Substitutions in a nanobody against an SCP2 domain-containing protein

The surface covered by the nanobody was a largely hydrophobic patch of helices and an adjoining strand, bordered by charged residues. It belonged to an SCP2 domain-containing protein from the Bacteroidota/Chlorobiota group. All structures were predicted, and every statement about binding rests on computed assessments of their interfaces rather than on measurement.

Target sequence: MNLNEIKESITKISEKSNKKFNSKLKFIFDDGVIFIDDTKDKIDINNNDCKAECSIKISNDNFHKLIKKELNVSLALINGDIIIEGDMSIAIKIAELFE

Starting nanobody: QVQLVETGGGLVQAGGSLRLSCAASGNISSIFLMGWFRQAPGKQRELVAAITITGRTNYADSVKGRFTISRDNTKGSVYLQMNSLKPEDTAVYYCAALTLAGGRRTEAYWGRGTQVTVSS

Computed backbone of the complex, before any changes:
Amino acid sequence: MNLNEIKESITKISEKSNKKFNSKLKFIFDDGVIFIDDTKDKIDINNNDCKAECSIKISNDNFHKLIKKELNVSLALINGDIIIEGDMSIAIKIAELFE
Amino acid sequence: QVQLVETGGGLVQAGGSLRLSCAASGNISSIFLMGWFRQAPGKQRELVAAITITGRTNYADSVKGRFTISRDNTKGSVYLQMNSLKPEDTAVYYCAALTLAGGRRTEAYWGRGTQVTVSS
């Protein structure tokens, strides 16, 4: 799964969700970054490597498994396949979004 | 930063029950998630059950309906109630904790393990 396909998937997930986390979130993939700014009326999703309150490092393959619900999030976190840095409250909200 | 100690393992007949306990010490306020993993001889370590700080649980399919994970957030303790035990549940059971403290990455900590043996 390439970065453009991942960006499309994240955009679709955000459009289905009514939940607003009012923060800046960054996904760090093998081949780039997806930055999500939900601090304004419209969510902004782009590839700029900006500062975020929460960063999630995950491989492209593991992200593909995650959206297909083939990846256990708890196991991935314990194994280091997903690495989270930053605000715990934001991390909890994001984990709930992918359930 | 976190130390984990498992207790409650032992020998039990098939169909029996055991309760595992894991006591956490150190920086327990940073614990985000705790769980139980197991490793049988000649196999890879696998998830049994995990529980988040908000109380959400996840179970392996092989233990659903038989095992229950719970935790005491104030003590940083996690428990695994194992009912209807089968010989295939025989393994070393490991407690694990994931920490997240301000501005740091998630870090995993492991206990030494406790042996569970289910005889037929």
């Amino acid at each position: 799964m390439n970065l453009n396909e991942i960006k499309e998937s994240i955009t679709k997930i955000s459009e289905k969700s009514n939940k607003k986390f009012n923060s800046k979130l960054k996904f760090i993939f093998d081949d780039g970054v997806i930055f999500i700014d939900d601090t304004k009326d419209k969510i902004d999703i782009n590839n700029n490597d900006c500062k975020a309150e929460c960063s999630i490092k995950i491989s492209n393959d593991n992200f593909h498994k995650l959206i297909k619900k083939e990846l256990n999030v708890s196991l991935a976190l314990i194994n280091g396949d997903i690495i989270i840095e930053g605000d715990m409250s934001i991390a909890i909200k994001i984990a709930e979004l992918f359930e | 930063q976190v130390q984990l100690v498992e207790t409650g393992g032992g020998l039990v007949q098939a169909g029996g029950s055991l309760r595992l306990s894991c006591a956490a010490s150190g920086n327990i306020s940073s614990i985000f998630l705790m769980g139980w993993f197991r490793q049988a001889p000649g196999k890879q370590r696998e998830l049994v059950a995990a529980i988040t700080i908000t109380g959400r649980t996840n179970y392996a399919d092989s233990v659903k309906g038989r095992f229950t994970i719970s935790r005491d957030n104030t003590k940083g303790s996690v428990y695994l109630q194992m009912n209807s035990l089968k010989p295939e549940d025989t393994a070393v059971y490991y407690c694990a904790a994931l920490t997240l403290a301000g501005g740091r990455r998630t870090e995993a900590y492991w206990g030494r393990g406790t042996q569970v043996t289910v005889s037929s």

Residues are numbered sequentially along each chain, not by an antibody convention. Each step made one substitution in the running best, initially the starting nanobody, and was compared with it. Only improvements were carried forward.

Step 1 made I53M in CDR2, where the isoleucine had grazed target I92. Predicted binding was reduced. M53 found no stable partner, and binder F32, L33 and L100 lost their contacts with target I92, S74 and I84, respectively. The branched isoleucine may have helped to position the surrounding loops.

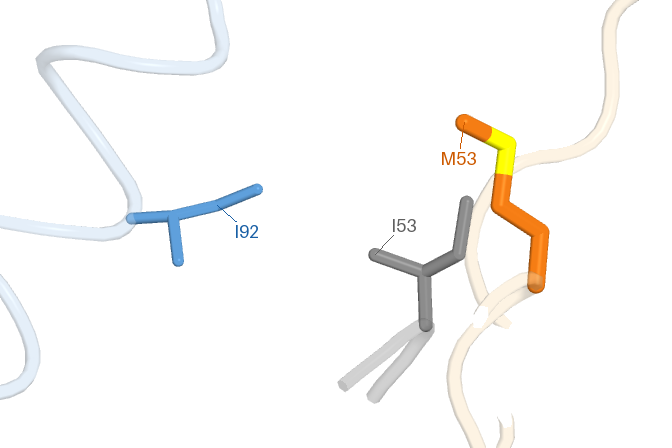
I53M near target I92, with the old side chain in gray, the new one in orange and the target in blue. Each close-up shows one of several predicted models, with close polar atoms joined by dashes; the text follows the consensus of the predictions, so the two can differ.

Step 2 replaced the same isoleucine, at the edge of target I92, through I53T. This was predicted to weaken binding. T53 did not engage the target, and binder F32 and L100 again separated from target I92 and I84. Threonine retains the branching, so isoleucine's particular shape and nonpolar bulk probably mattered together.

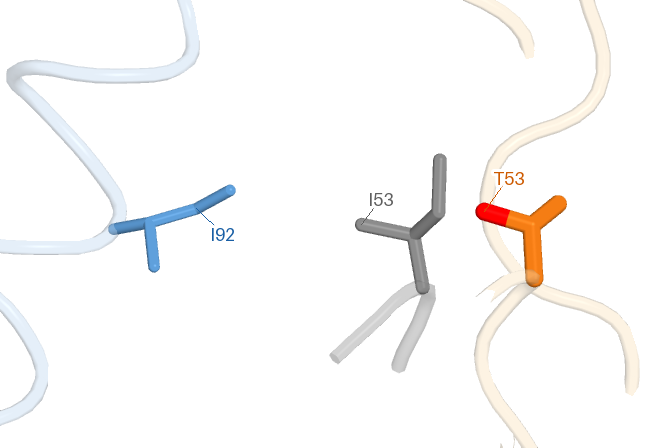
I53T beside target I92.

Step 3 introduced T106I in CDR3. The threonine had rested against target I84, pairing with it backbone to backbone and making a further hydrogen bond to its main chain. Predicted binding was reduced. The nanobody shifted, and I106 lay against target L77 and M88 without those bonds. Binder R104 reached target G86 and binder R105 formed a salt bridge with target E85, but binder F32 and L33 lost their hydrophobic and helix-facing contacts. The added bulk apparently could not compensate for the lost strand pairing.

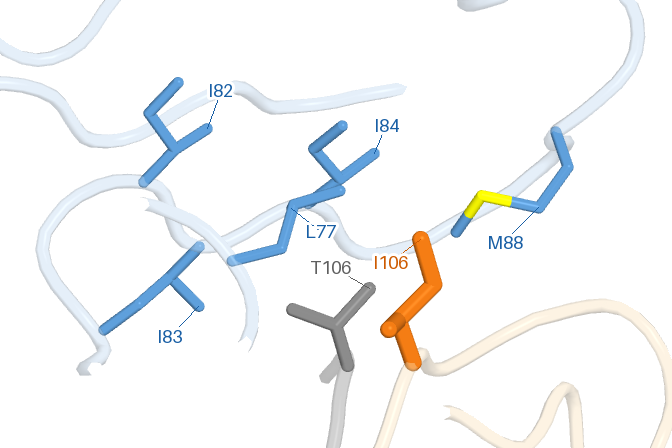
T106I among target L77, I82, I83, I84 and M88.

In step 4, G102P altered a CDR3 glycine that had no persistent contact with the target. Predicted binding was improved, and this design became the running best. P102 made no lasting contact either, so the contacts did not explain the gain. Proline restricts the backbone and may have favored the bound shape of the loop.

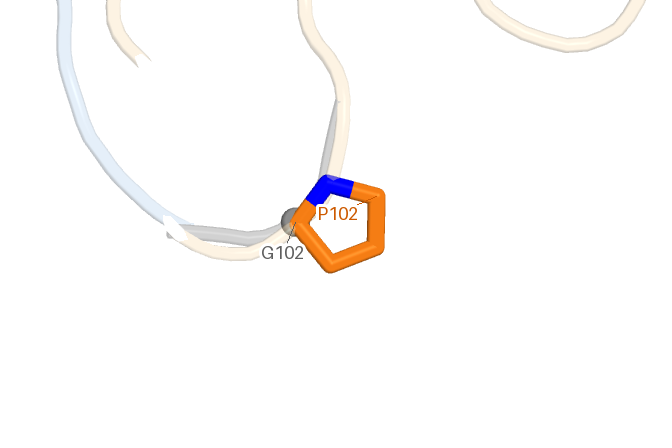
G102P, with no target residue near enough to be drawn.

Step 5 made F32S in CDR1, where the ring had lain across target M88, A91 and I92. The substitution was predicted to weaken binding greatly. S32 had no stable contact, and the nanobody moved on the target. Serine was probably too small to cover this nonpolar helical surface.

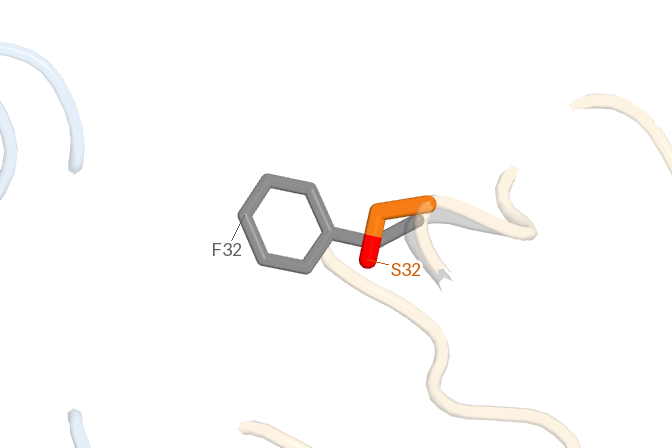
F32S, with the old binder overlaid on the new pose and no target residue close enough to show.

Step 6 applied T106V to the threonine that hydrogen-bonded to the backbone of target I84. Predicted binding was sharply reduced, and no reliable placement of the nanobody emerged. Valine nearly matches threonine in shape but has a methyl in place of the hydroxyl. Together with T106I, this suggested that the hydroxyl helped secure CDR3 to the target strand.

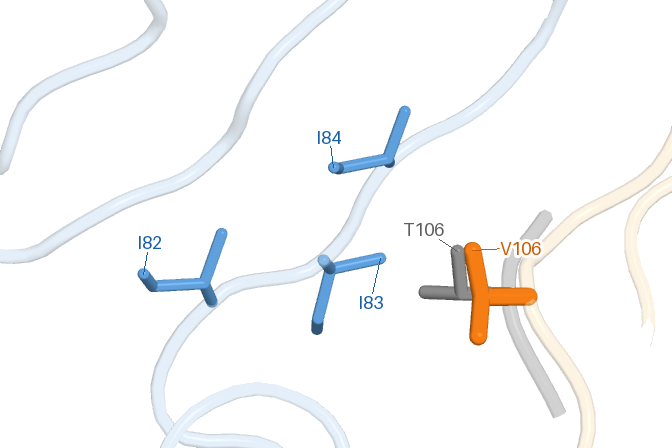
T106V near target I82, I83 and I84.

Step 7 tested F32Q, replacing the ring that covered target M88, A91 and I92. Predicted binding was essentially unchanged, although Q32 only brushed target M88. Its greater length may have preserved some of the filling that serine could not provide, but the contacts did not account for this tolerance.

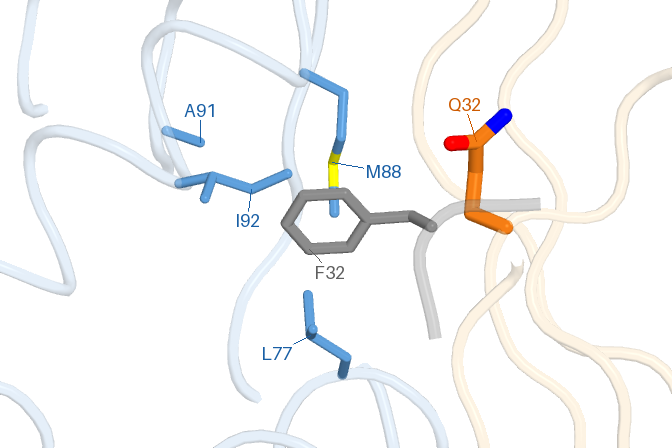
F32Q with target L77, M88, A91 and I92.

In step 8, I31K changed a CDR1 residue in marginal contact with target M88. This left predicted binding about the same. K31 had no consistent partner, while binder I53 came to rest on target M88. The position seemed peripheral enough to accommodate a charge in solvent.

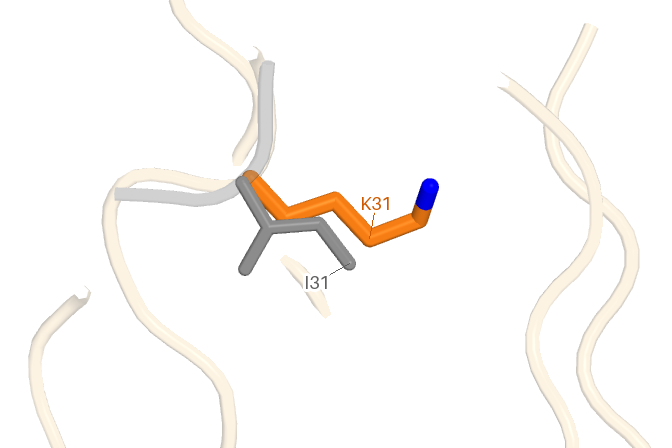
I31K, with no target residue within drawing range.

Step 9 made L100V in CDR3, shortening a side chain that had touched target I84 and M88. Predicted binding was reduced. V100 kept the contact with target M88 but not with I84, suggesting that leucine's length was needed to span both.

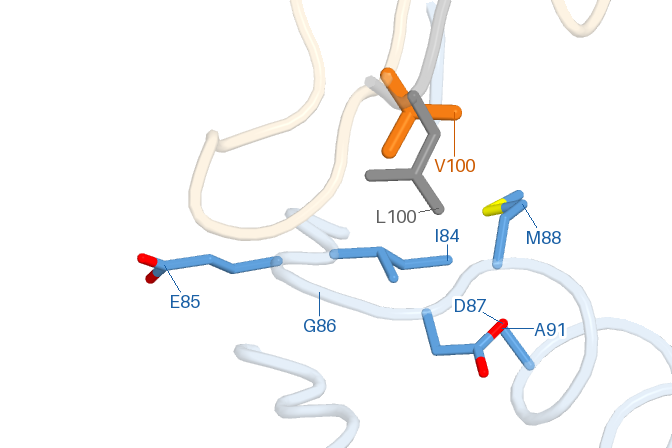
L100V near target I84, E85, G86, D87, M88 and A91.

Step 10 introduced T52W in CDR2, where the threonine had made no sustained target contact. The substitution was predicted to strengthen binding and joined G102P in the running best. W52 lay against target V73, L77 and A95 and hydrogen-bonded to target E99. The indole, a broad nonpolar ring with a hydrogen-bond donor, appeared well suited to a hydrophobic space with an acidic rim.

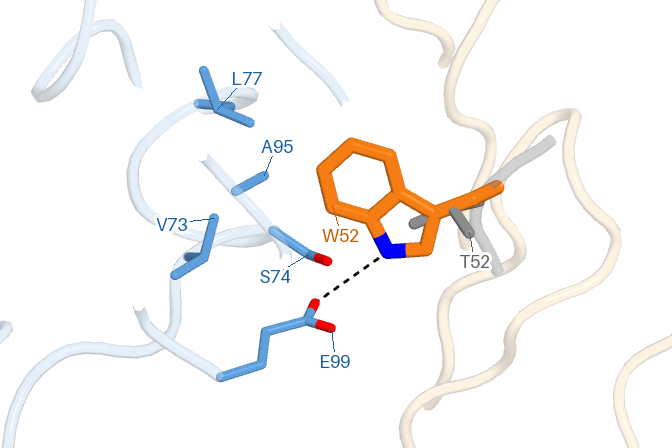
T52W among target V73, S74, L77, A95 and E99.

Step 11 made L98V in CDR3, where the leucine had sat against target L77 and I78. Predicted binding was about unchanged. V98 retained both partners, so a shorter hydrophobic side chain seemed sufficient.

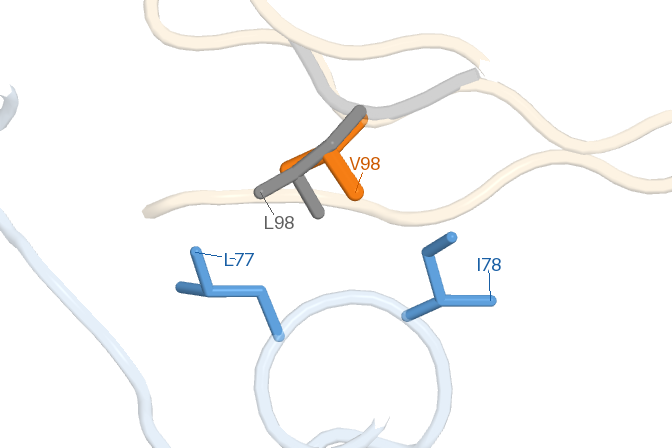
L98V facing target L77 and I78.

Step 12 trimmed the same leucine, in contact with target L77 and I78, further with L98A. There was no clear change in predicted binding. A98 only skimmed target I78, but binder F32 gained contact with target L77, and binder R56 settled against target E99. These adjustments may have offset the lost packing.

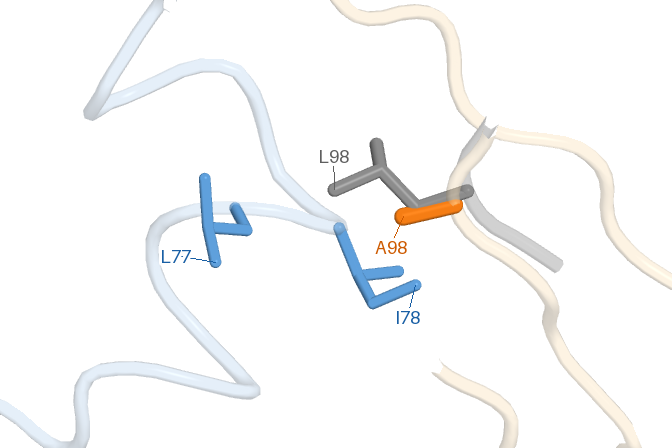
L98A beside target L77 and I78.

In step 13, W52P replaced the indole that contacted target V73, L77 and A95 and bonded to E99. Predicted binding was greatly reduced. P52 did not hold any target contact, and the salt bridge between binder R56 and target E99 disappeared. Besides removing the indole, proline may have distorted CDR2.

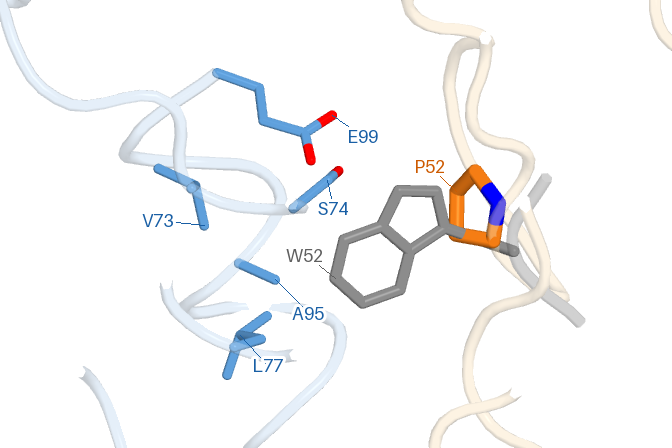
W52P with target V73, S74, L77, A95 and E99.

Step 14 made R105F in CDR3. The arginine had lain along target I83 and E85, close to the like charge of target K57. Predicted binding remained about the same. F105 kept the packing without the charge, suggesting that surface coverage mattered more here than electrostatics, or that the charge's benefits and costs had balanced.

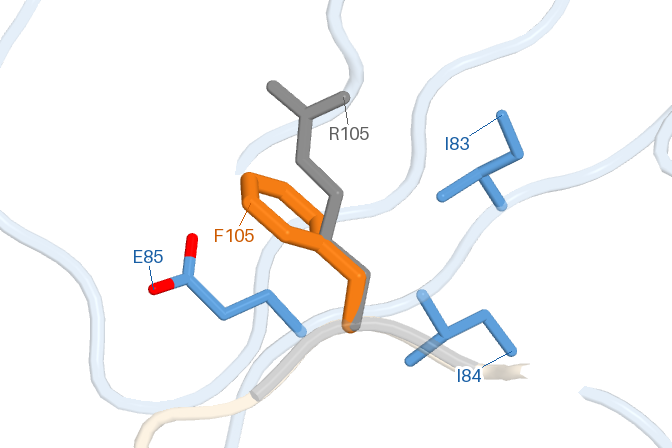
R105F along target I83, I84 and E85.

Step 15 applied W52S to the tryptophan engaging target V73, L77, A95 and E99. This was predicted to weaken binding. S52 made no stable contact, and binder A96 left target I78, although binder F32, I53 and L100 gained contacts with target A91, I92 and E85, respectively. Like threonine and proline, serine was probably too short to reach the space the indole filled.

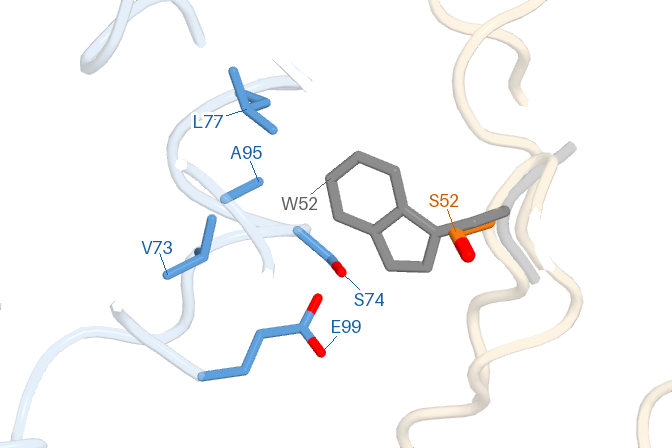
W52S near target V73, S74, L77, A95 and E99.

Step 16 made L98I, exchanging the leucine on target L77 and I78 for its isomer. Predicted binding was effectively unchanged. I98 touched the same residues, and binder F32 added contact with target A91. As with valine and alanine, the exact shape here appeared to matter little.

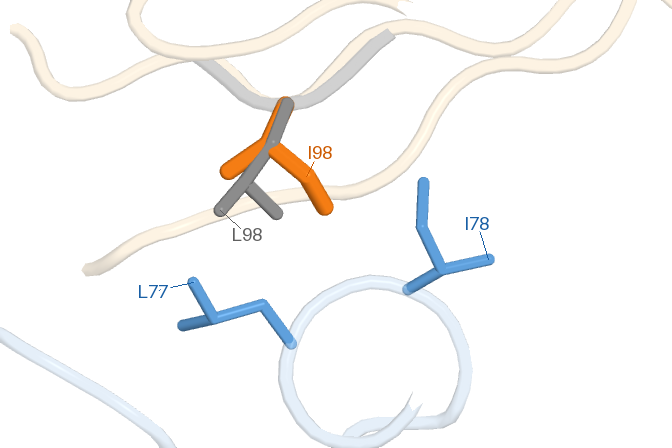
L98I against target L77 and I78.

In step 17, N58S altered a CDR2 asparagine that lightly touched target S74 and E99. Predicted binding stayed much as before. S58 made similarly faint contacts with target N72, S74 and E99, and binder W52 gained a hydrogen bond to target S74. Either small polar residue seemed acceptable at this rim.

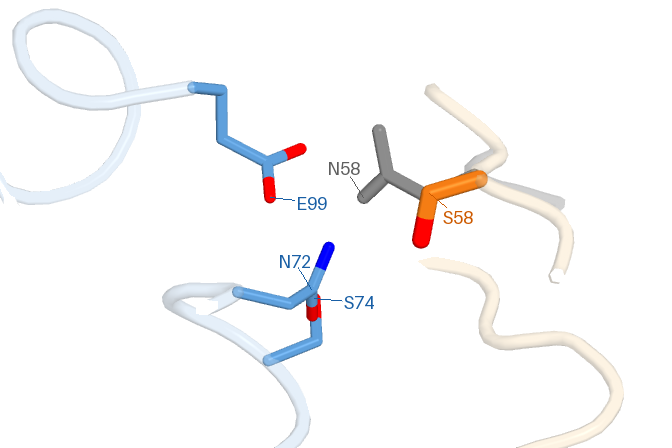
N58S near target N72, S74 and E99.

Step 18 introduced L33W in CDR1, where the leucine had rested on target S74. Predicted binding was improved, making this the running best. W33 hydrogen-bonded to target S74 and lay against both S74 and I78. Binder F32, L47 and W52 gained packing with target L77, L75 and E99, respectively, while binder W52, T54 and A96 lost it with target L77, I92 and I78. The indole's combination of polar bonding and hydrophobic coverage probably outweighed these losses, although the wider rearrangement may also have contributed.

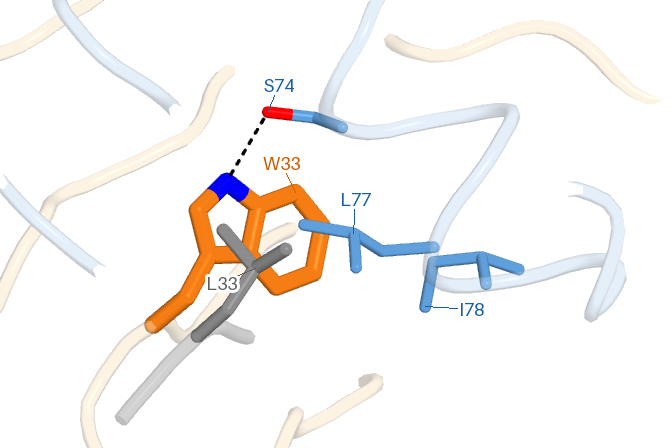
L33W with target S74, L77 and I78.

The best design overall carried G102P, T52W and L33W. Its interface was modelled with confidence, and its predicted binding was greatly improved over the start.

Final nanobody: QVQLVETGGGLVQAGGSLRLSCAASGNISSIFWMGWFRQAPGKQRELVAAIWITGRTNYADSVKGRFTISRDNTKGSVYLQMNSLKPEDTAVYYCAALTLAPGRRTEAYWGRGTQVTVSS

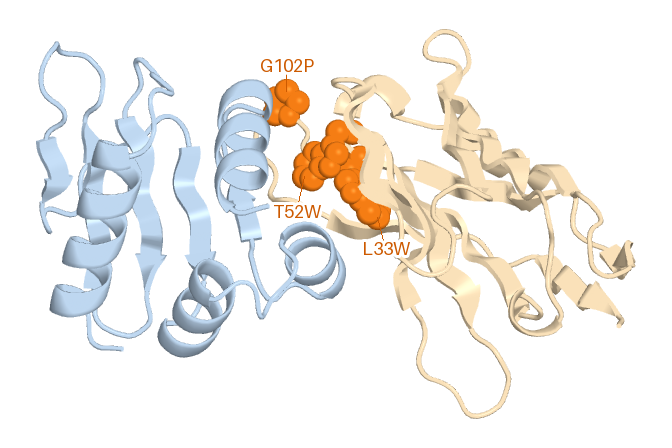
The final complex, with the target in pale blue, the binder in pale orange and the substituted side chains as orange spheres.

Overall, the predictions favored broad nonpolar coverage of the target helices, with hydrogen bonds at the margins. Tryptophan was preferred at binder position 33, against target S74 and I78, and at position 52, toward target A95 and E99, with binder R56 forming a salt bridge to E99. Binder F32 covered target L77, M88 and I92, while framework residues F37, L47 and W110, untested here, shared the surface of target L75 and I78. Along the target strand, the predictions favored threonine at binder position 106, bonded to the backbone of target I84, and a leucine at position 100 long enough to reach target I84 and M88. Away from direct packing, they favored proline at binder position 102 and retention of I53.

Binder positions 31, 58, 98 and 105 tolerated the substitutions tried, as position 32 tolerated glutamine, without predicted gain. The changes to avoid were serine at binder position 32, small residues and especially proline at 52, methionine or threonine at 53, valine at 100, and valine or isoleucine in place of the hydroxyl-bearing T106.